The target is a bacterial HTH-type transcriptional regulator.

Target sequence: MPALARPRVGPPPDPASGEAAWDDALAIPELSPRELEIARLVARGYPNKTVAAVLDLSPWTVATYLRRIYMKFGVRCRAAMVRELCRRGLER

Starting minibinder: PSLEELARNYELLDPAEVESAARRFRERGLRLTSEAVIRILISWGGPPDQVRAELRAAERLGMSLVQFLIALGVDIDEFIEAIEEARRQ

Predicted complex (target, then binder):
Amino acid sequence: MPALARPRVGPPPDPASGEAAWDDALAIPELSPRELEIARLVARGYPNKTVAAVLDLSPWTVATYLRRIYMKFGVRCRAAMVRELCRRGLER
Amino acid sequence: PSLEELARNYELLDPAEVESAARRFRERGLRLTSEAVIRILISWGGPPDQVRAELRAAERLGMSLVQFLIALGVDIDEFIEAIEEARRQ
Repeated sequence: MPALARPRVGPPPDPASGEAAWDDALAIPELSPRELEIARLVARGYPNKTVAAVLDLSPWTVATYLRRIYMKFGVRCRAAMVRELCRRGLER
Repeated sequence: PSLEELARNYELLDPAEVESAARRFRERGLRLTSEAVIRILISWGGPPDQVRAELRAAERLGMSLVQFLIALGVDIDEFIEAIEEARRQ
């Protein structure tokens, strides 16, 4: 719950308007498109430098994205992230 | 990342993954120093002030340099290559 992360919970956005009614602003339930691109390249076995070159990023920035992915997946390392990506069917 | 975020990542580190990484450095005869880590991370695009601040936070938490690199999301094999390249210079 709390609300966060972002939890809560429960209540729907109903008011059933379909709008995001709850203040779950920091909830990140899914990978962003860029995070998904990075995760997929890593799952193919590319090192951070190669991922960086493909996406026109620095290796530092790639590592920063990986930390965010680890937090979102609740994993601790690259291998675990790759396993979780596959478990979720997202590697393709 | 905040000190709290780094501490959380430290608590989540798999001891087997840490030992595996540490062994890979030892097998190559590599000794990590803070200076080498900072230099390489800066060369990879890390802002100098941020790299130094994160390392200081890791030191306050009692993290080894290997644990620090894993917590940062660094590819350990890639870092080993960078250290070895620097030694050849």

All structures and outcomes here are computed predictions, and none has been tested by experiment.

## Trial 1: Position 13

Leu13→Ile leaves predicted binding about the same, and the starting design remains the running best. Both side chains only graze the target's Arg76 from a binder loop, so moving a methyl branch changes little.

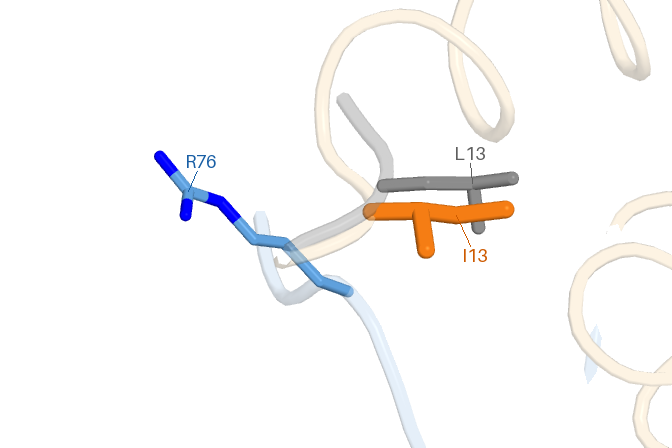
Leu13→Ile beside Arg76, with the old side chain gray, the new one orange and the target blue. Here and below, any dashes link polar atoms that lie close in one sampled model; the text follows the consensus of the predictions, so the two can differ.

## Trial 2: Position 72

With Leu72→Val, the design is roughly level by the score, and leucine stays. In helix 5, leucine rests against the target's Trp60 and hydrogen-bonds through its backbone to the target's Arg67. The shorter valine only leans on Arg67, but the binder's Glu54 now meets Trp60 and its Trp44 reaches the target's Lys49, perhaps offsetting the loss.

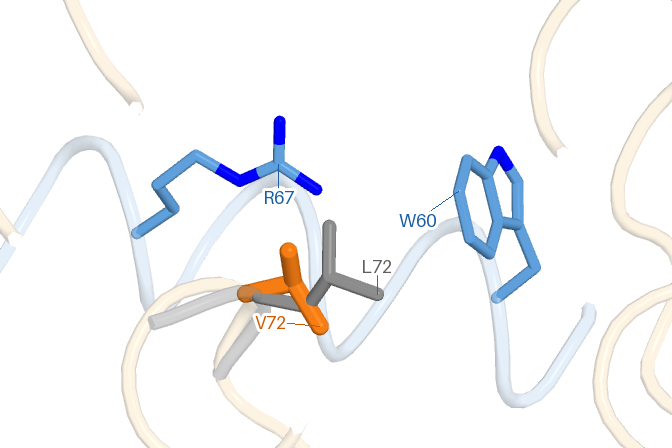
Leu72→Val with the target's Trp60 and Arg67.

## Trial 3: Position 44

Trp44→Leu is predicted to weaken binding and is dropped. This helix 3 tryptophan lies against the target's Pro59, while its backbone hydrogen-bonds to the target's Ser58 and Trp60. The variant cannot be placed reliably. Leucine has the same backbone groups, so the missing element is probably the broad ring, a good partner for proline.

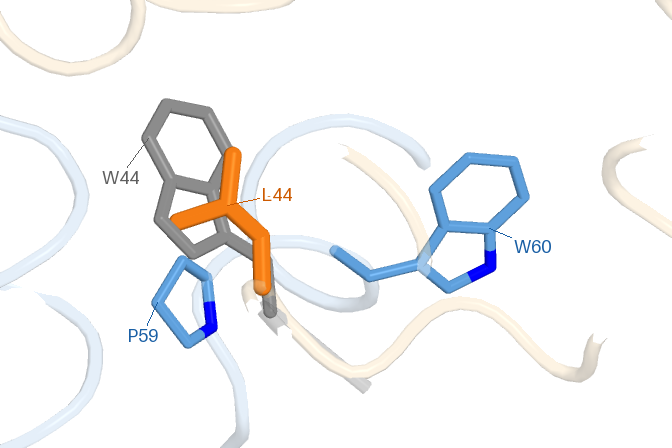
Trp44→Leu with the target's Pro59 and Trp60.

## Trial 4: Position 17

Glu17→Gln makes no appreciable difference to predicted binding and is not kept. Both side chains touch the target's Cys77 from helix 2, suggesting that this contact does not need a charge.

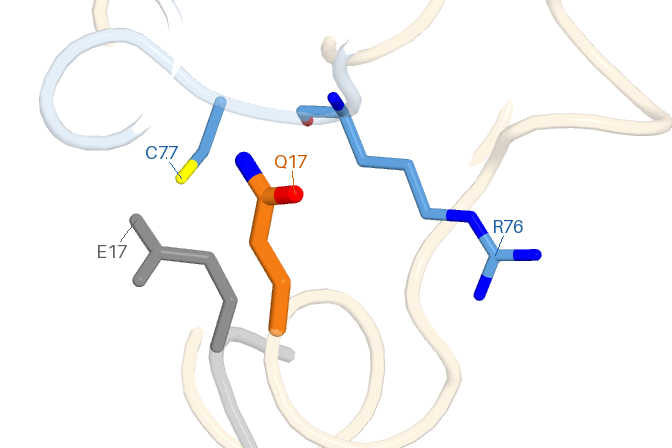
Glu17→Gln near the target's Arg76 and Cys77.

## Trial 5: Position 47

The Pro47→Asp variant is expected to be a weaker binder, so proline stays. The binder's proline sits in a loop against the target's Trp60, and without it the docking becomes uncertain. Aspartate plausibly both loosens the loop and offers a charge where the indole prefers a nonpolar surface.

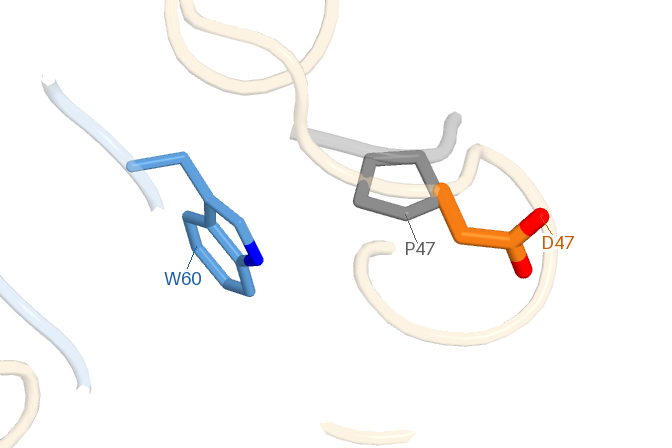
The binder's Pro47→Asp beside the target's Trp60.

## Trial 6: Position 78

Glu78→Phe is predicted to impair binding and is set aside. From helix 6, the glutamate nestles against the target's Pro47, Asn48 and Lys49, accepting hydrogen bonds from the backbone of the latter two. Such exposed amides at the start of a helix suit a carboxylate. Phenylalanine cannot replace those bonds, which may be why no dependable complex emerges.

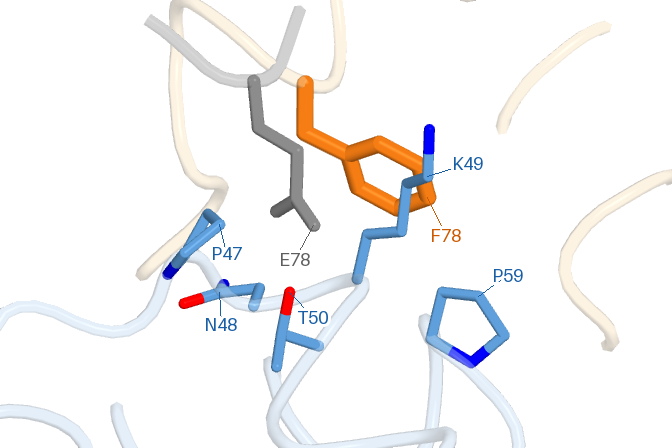
Glu78→Phe with the target's Pro47, Asn48, Lys49, Thr50 and Pro59.

## Trial 7: Positions 13, 46 and 78

Together, Leu13→Tyr, Gly46→Asn and Glu78→Pro give a design predicted to bind far more weakly, and none is retained. Its placement is unresolved. The loop residues Leu13 and Gly46 only brush the target's Arg76 and Trp60, respectively. Proline removes the glutamate's hydrogen bonds and may disturb helix 6, but the blame cannot be divided.

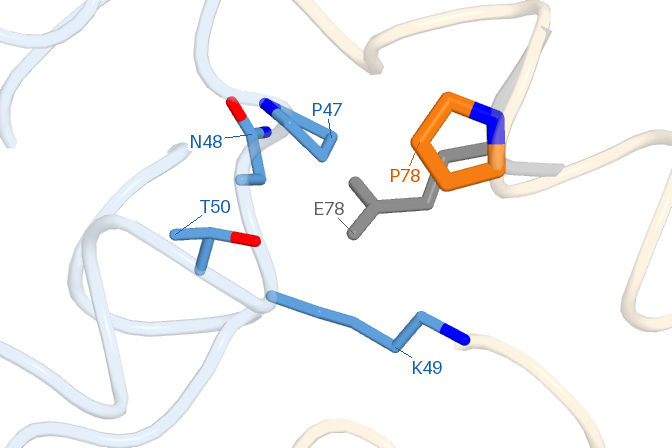
Glu78→Pro laid onto the earlier design's pose, by the target's Pro47, Asn48, Lys49 and Thr50.

## Trial 8: Positions 5, 50 and 78

The combination of Glu5→Met, Gln50→Arg and Glu78→Tyr is inferior by the score and is discarded. In the running best, Glu5 in helix 1 touches the target's Met71, and Gln50 in helix 4 touches its Trp60. The variant has no trustworthy binding mode. Losing the carboxylate at 78 is again a suspect, although the other mutations could contribute.

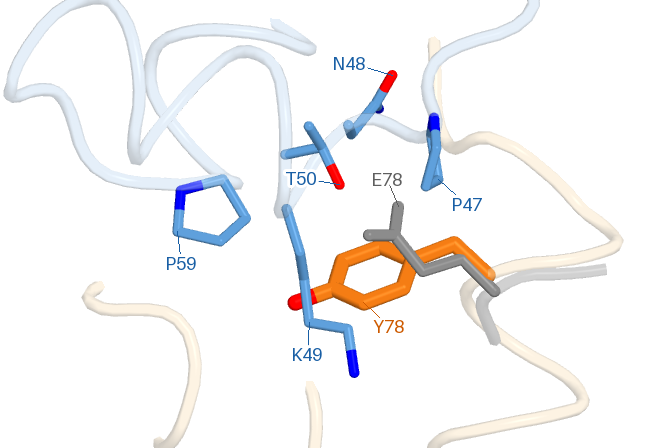
Glu78→Tyr overlaid on the earlier pose, near the target's Pro47, Asn48, Lys49 and Pro59.

## Trial 9: Position 72

Leu72→Arg is predicted to strengthen binding greatly and becomes the running best. Like leucine, arginine contacts the target's Trp60, but it also lies along Thr64 and Arg67 and hydrogen-bonds to Thr64. Its length and polar tip apparently supply what leucine and valine cannot, outweighing the nearby positive charge of Arg67. The binder's Glu54 also meets Trp60, though it did so with valine to no net benefit.

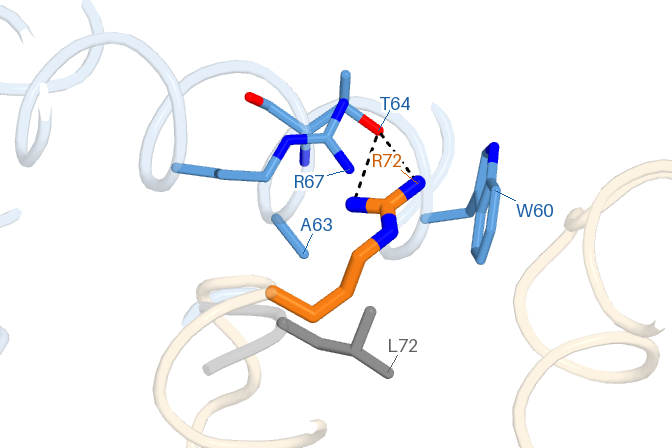
Leu72→Arg among the target's Trp60, Ala63, Thr64 and Arg67.

## Trial 10: Position 78

Glu78→Lys yields what is expected to be a much weaker binder, and glutamate stays. The complex can no longer be modelled with confidence. Lysine cannot accept hydrogen bonds from the backbone of the target's Asn48 and Lys49, and its charge probably clashes with that of Lys49.

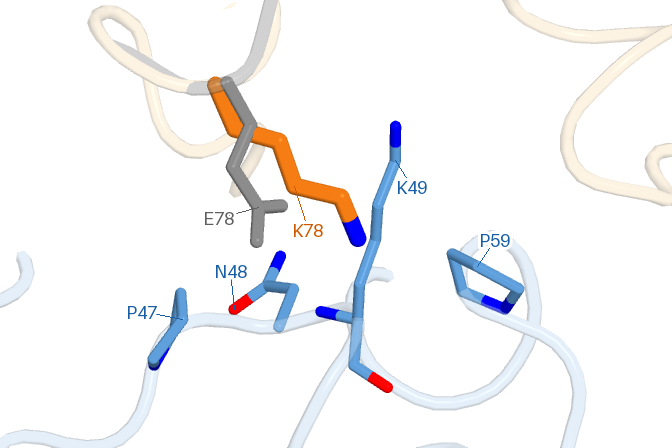
Glu78→Lys superimposed on the earlier pose, with the target's Pro47, Asn48, Lys49 and Pro59.

## Trial 11: Position 44

Trp44→Thr is predicted to impair binding severely and is rejected. In the running best, the tryptophan covers the target's Lys49 and Pro59 and shares a backbone hydrogen bond with its Trp60. Threonine, like leucine, leaves the docking in doubt, supporting the inference that this site needs a large, flat side chain.

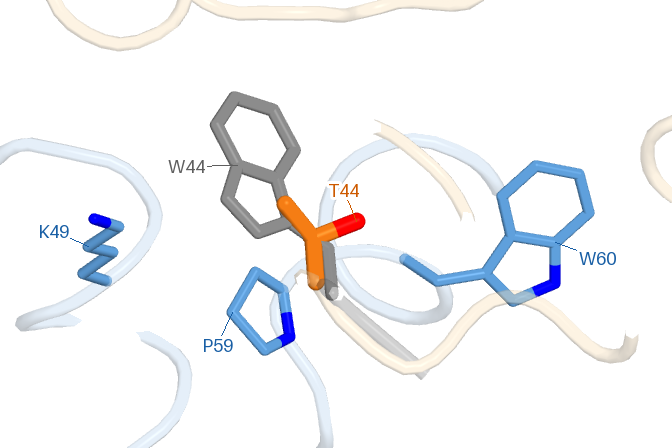
Trp44→Thr placed on the earlier pose, beside the target's Lys49, Pro59 and Trp60.

## Trial 12: Positions 9, 12 and 82

With Asn9→Trp, Leu12→Gln and Ala82→Asp, the design is predicted to bind more tightly and becomes the running best. In helix 1, Asn9 only skims the target's Arg67 and Met71, whereas tryptophan spreads over Tyr70, Met71 and Arg76. Gln12 keeps leucine's contact and backbone hydrogen bond with Arg76 and adds a side-chain hydrogen bond. In helix 6, Asp82 forms a salt bridge with the target's Lys49 where alanine had no lasting contact. Any of these could contribute.

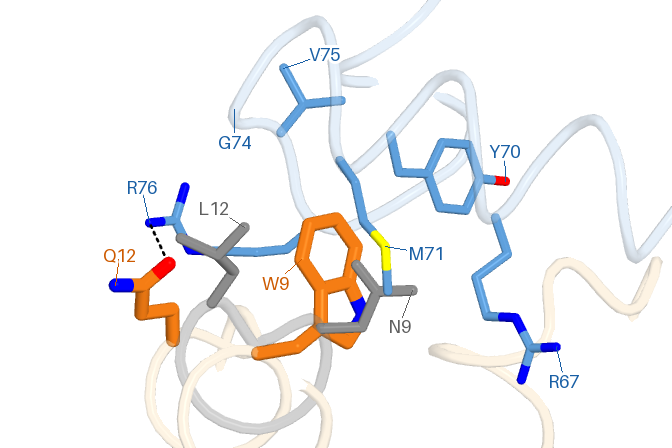
Asn9→Trp and Leu12→Gln near the target's Arg67, Tyr70, Met71 and Arg76.

## Trial 13: Position 11

Glu11→Arg is predicted to improve binding and is carried forward. Neither side chain makes steady contact with the target from helix 1. Nearby, the binder's Trp9 gains a backbone hydrogen bond to the target's Arg76, and Leu13 settles against that same residue. The effect seems indirect, and the contacts do not reveal its cause.

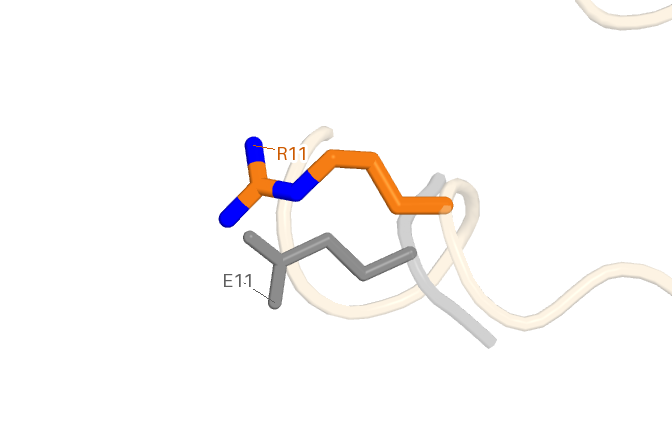
Glu11→Arg, with no target residue close enough to be drawn.

## Trial 14: Positions 46, 73 and 75

Gly46→Ile, Gly73→Phe and Asp75→Gln together are predicted to weaken binding sharply, and all are dropped. The variant finds no reliable orientation. In the running best, Gly46 skims the target's Trp60, Gly73 hydrogen-bonds through its backbone to the target's Asn48, and Asp75 touches Asn48 and forms a salt bridge with the target's Arg78. Bulky replacements for loop glycines may crowd the interface, and glutamine forfeits the charge pairing, but these effects are not separated.

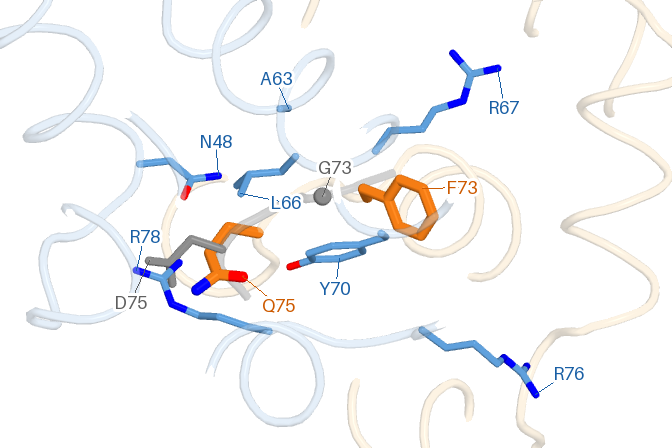
Gly73→Phe and Asp75→Gln near the target's Asn48, Ala63, Arg67, Tyr70 and Arg78.

## Trial 15: Positions 13, 57 and 74

The design with Leu13→Ile, Ala57→Leu and Val74→Ile is superior by the score and takes over as the running best. Ile13 preserves the contact with the target's Arg76, and this mutation was neutral alone in an earlier background. Position 57 in helix 4 stays clear of the target. Loop residue 74 lightly touches the target's Asn48 and Ala63, and now also its Arg78. Elsewhere, the binder's Trp44 gains contact with Asn48 and Trp60, and its Asp75 trades packing against Asn48 for a backbone hydrogen bond. A subtly better fit is plausible, though no single mutation earns the credit.

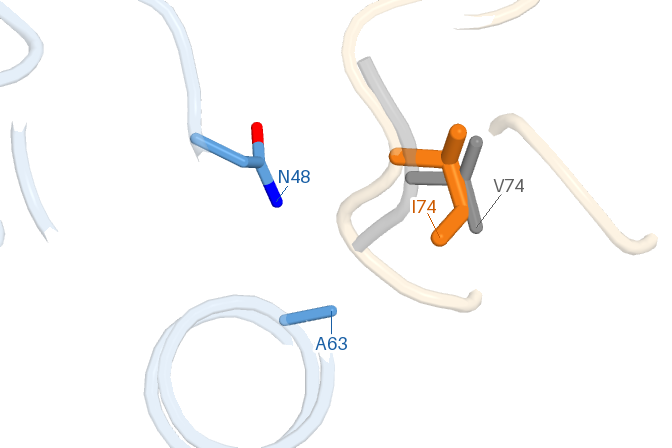
Val74→Ile beside the target's Asn48 and Ala63.

## Trial 16: Positions 78, 86 and 87

Glu78→Asp, Ala86→Glu and Arg87→Gln produce an expected weaker binder and are not kept. Aspartate retains the hydrogen bonds to the backbone of the target's Asn48 and Lys49 but no longer nestles against its Pro47 and Asn48. The binder's Trp44 also loses contact with Asn48 and Trp60, although its Glu81 gains a salt bridge with Lys49. Positions 86 and 87 in helix 6 make no steady target contact, so the shortened side chain is the likeliest, though unproven, cause.

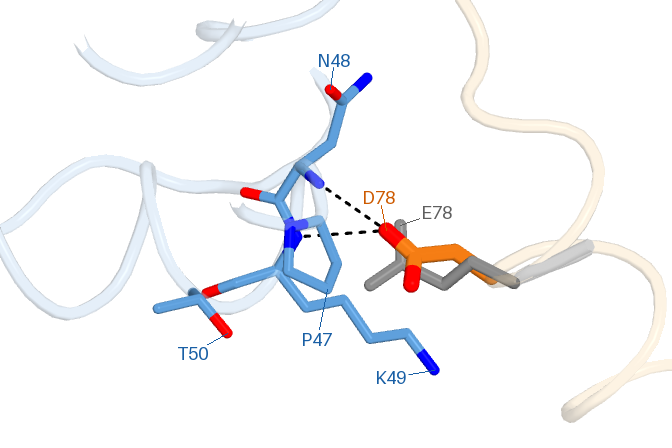
Glu78→Asp with the target's Pro47, Asn48, Lys49 and Thr50.

## Trial 17: Position 74

After Ile74→Lys, the design is predicted to bind much more weakly, so isoleucine stays. Lysine presses against the target's Ala63 and the binder shifts. Despite new contacts elsewhere, Trp9 and Gln12 lose hydrogen bonds to the target's Arg76, and Ile13 loses its contact there. A long, charged side chain seems to fit poorly where compact valine and isoleucine sit comfortably.

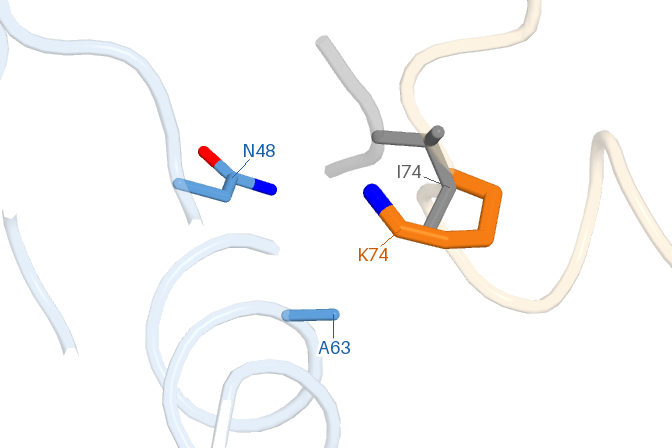
Ile74→Lys beside the target's Asn48 and Ala63.

## Trial 18: Positions 17, 54 and 71

Glu17→Leu, Glu54→Asn and Ala71→Leu leave predicted binding essentially unchanged, and the running best stands. Leu17 still touches the target's Cys77. Asn54 in helix 4 keeps contact with the target's Trp60 but gives up the salt bridge to Arg67, while Leu71 in helix 5 meets the target's Arg76 more fully than alanine does. The binder's Trp44 and Gln50 slip off Trp60, and its Arg72 off Arg67. Gains and losses may cancel.

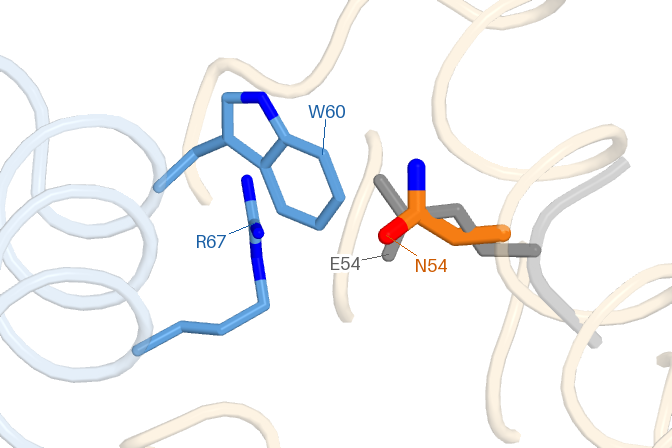
Glu54→Asn with the target's Trp60 and Arg67.

## Trial 19: Positions 9, 12 and 72

Trp9→Phe, Gln12→Glu and Arg72→Gln make a design far inferior by the score, and none is adopted. Phe9 preserves the contacts with the target's Arg76 and touches its Met71, while Glu12 forms a salt bridge with Arg76. Gln72 hydrogen-bonds to the target's Arg67 but loses Trp60, Ala63 and Thr64, and the binder's Asp75 loses its salt bridge to the target's Arg78. Given trial 9, removing Arg72 is the leading explanation, though it is not isolated here.

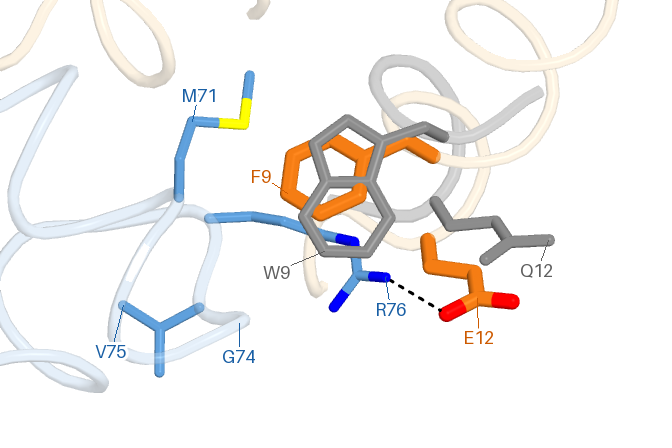
Trp9→Phe and Gln12→Glu near the target's Met71, Gly74, Val75 and Arg76.

## What the predictions favor

The overall best is the design from trial 15, carrying Asn9→Trp, Glu11→Arg, Leu12→Gln, Leu13→Ile, Ala57→Leu, Leu72→Arg, Val74→Ile and Ala82→Asp. It is predicted to bind far more tightly than the start, with a confidently modelled interface.

Final sequence: PSLEELARWYRQIDPAEVESAARRFRERGLRLTSEAVIRILISWGGPPDQVRAELRLAERLGMSLVQFLIARGIDIDEFIEDIEEARRQ

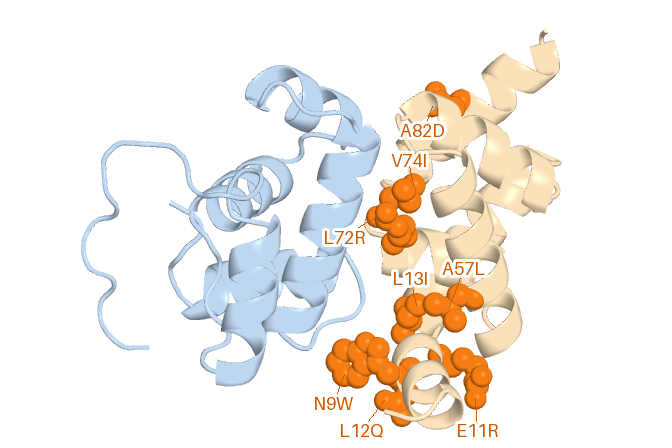
The final complex, with the target pale blue, the binder pale orange and side chains that differ from the start as orange spheres.

Around the target's Pro59 and Trp60, the predictions favor a broad aromatic at binder position 44 and proline at 47, supported by Leu41, Gln50 and Val51. Position 72 does best with arginine, which spans the target's Trp60, Thr64 and Arg67 and supplies hydrogen bonds.

The target's Asn48, Lys49 and Arg78 appear to want acidic partners: above all glutamate at binder position 78, with aspartates at 75 and 82. The binder's loop fares best with glycine at 73 and a compact hydrophobe at 74. Around the target's Arg76, the favored set is Trp9, Gln12 and Ile13, with Arg11 helping indirectly. Evidence for 9, 12, 73, 75 and 82 comes only from combined mutations, and position 17 seems tolerant.

The predictions argue against smaller side chains at 44, aspartate at 47, lysine at 74, and aromatic or positive residues at 78. They also caution against judging by charge alone, since the most useful single mutation places one arginine beside another.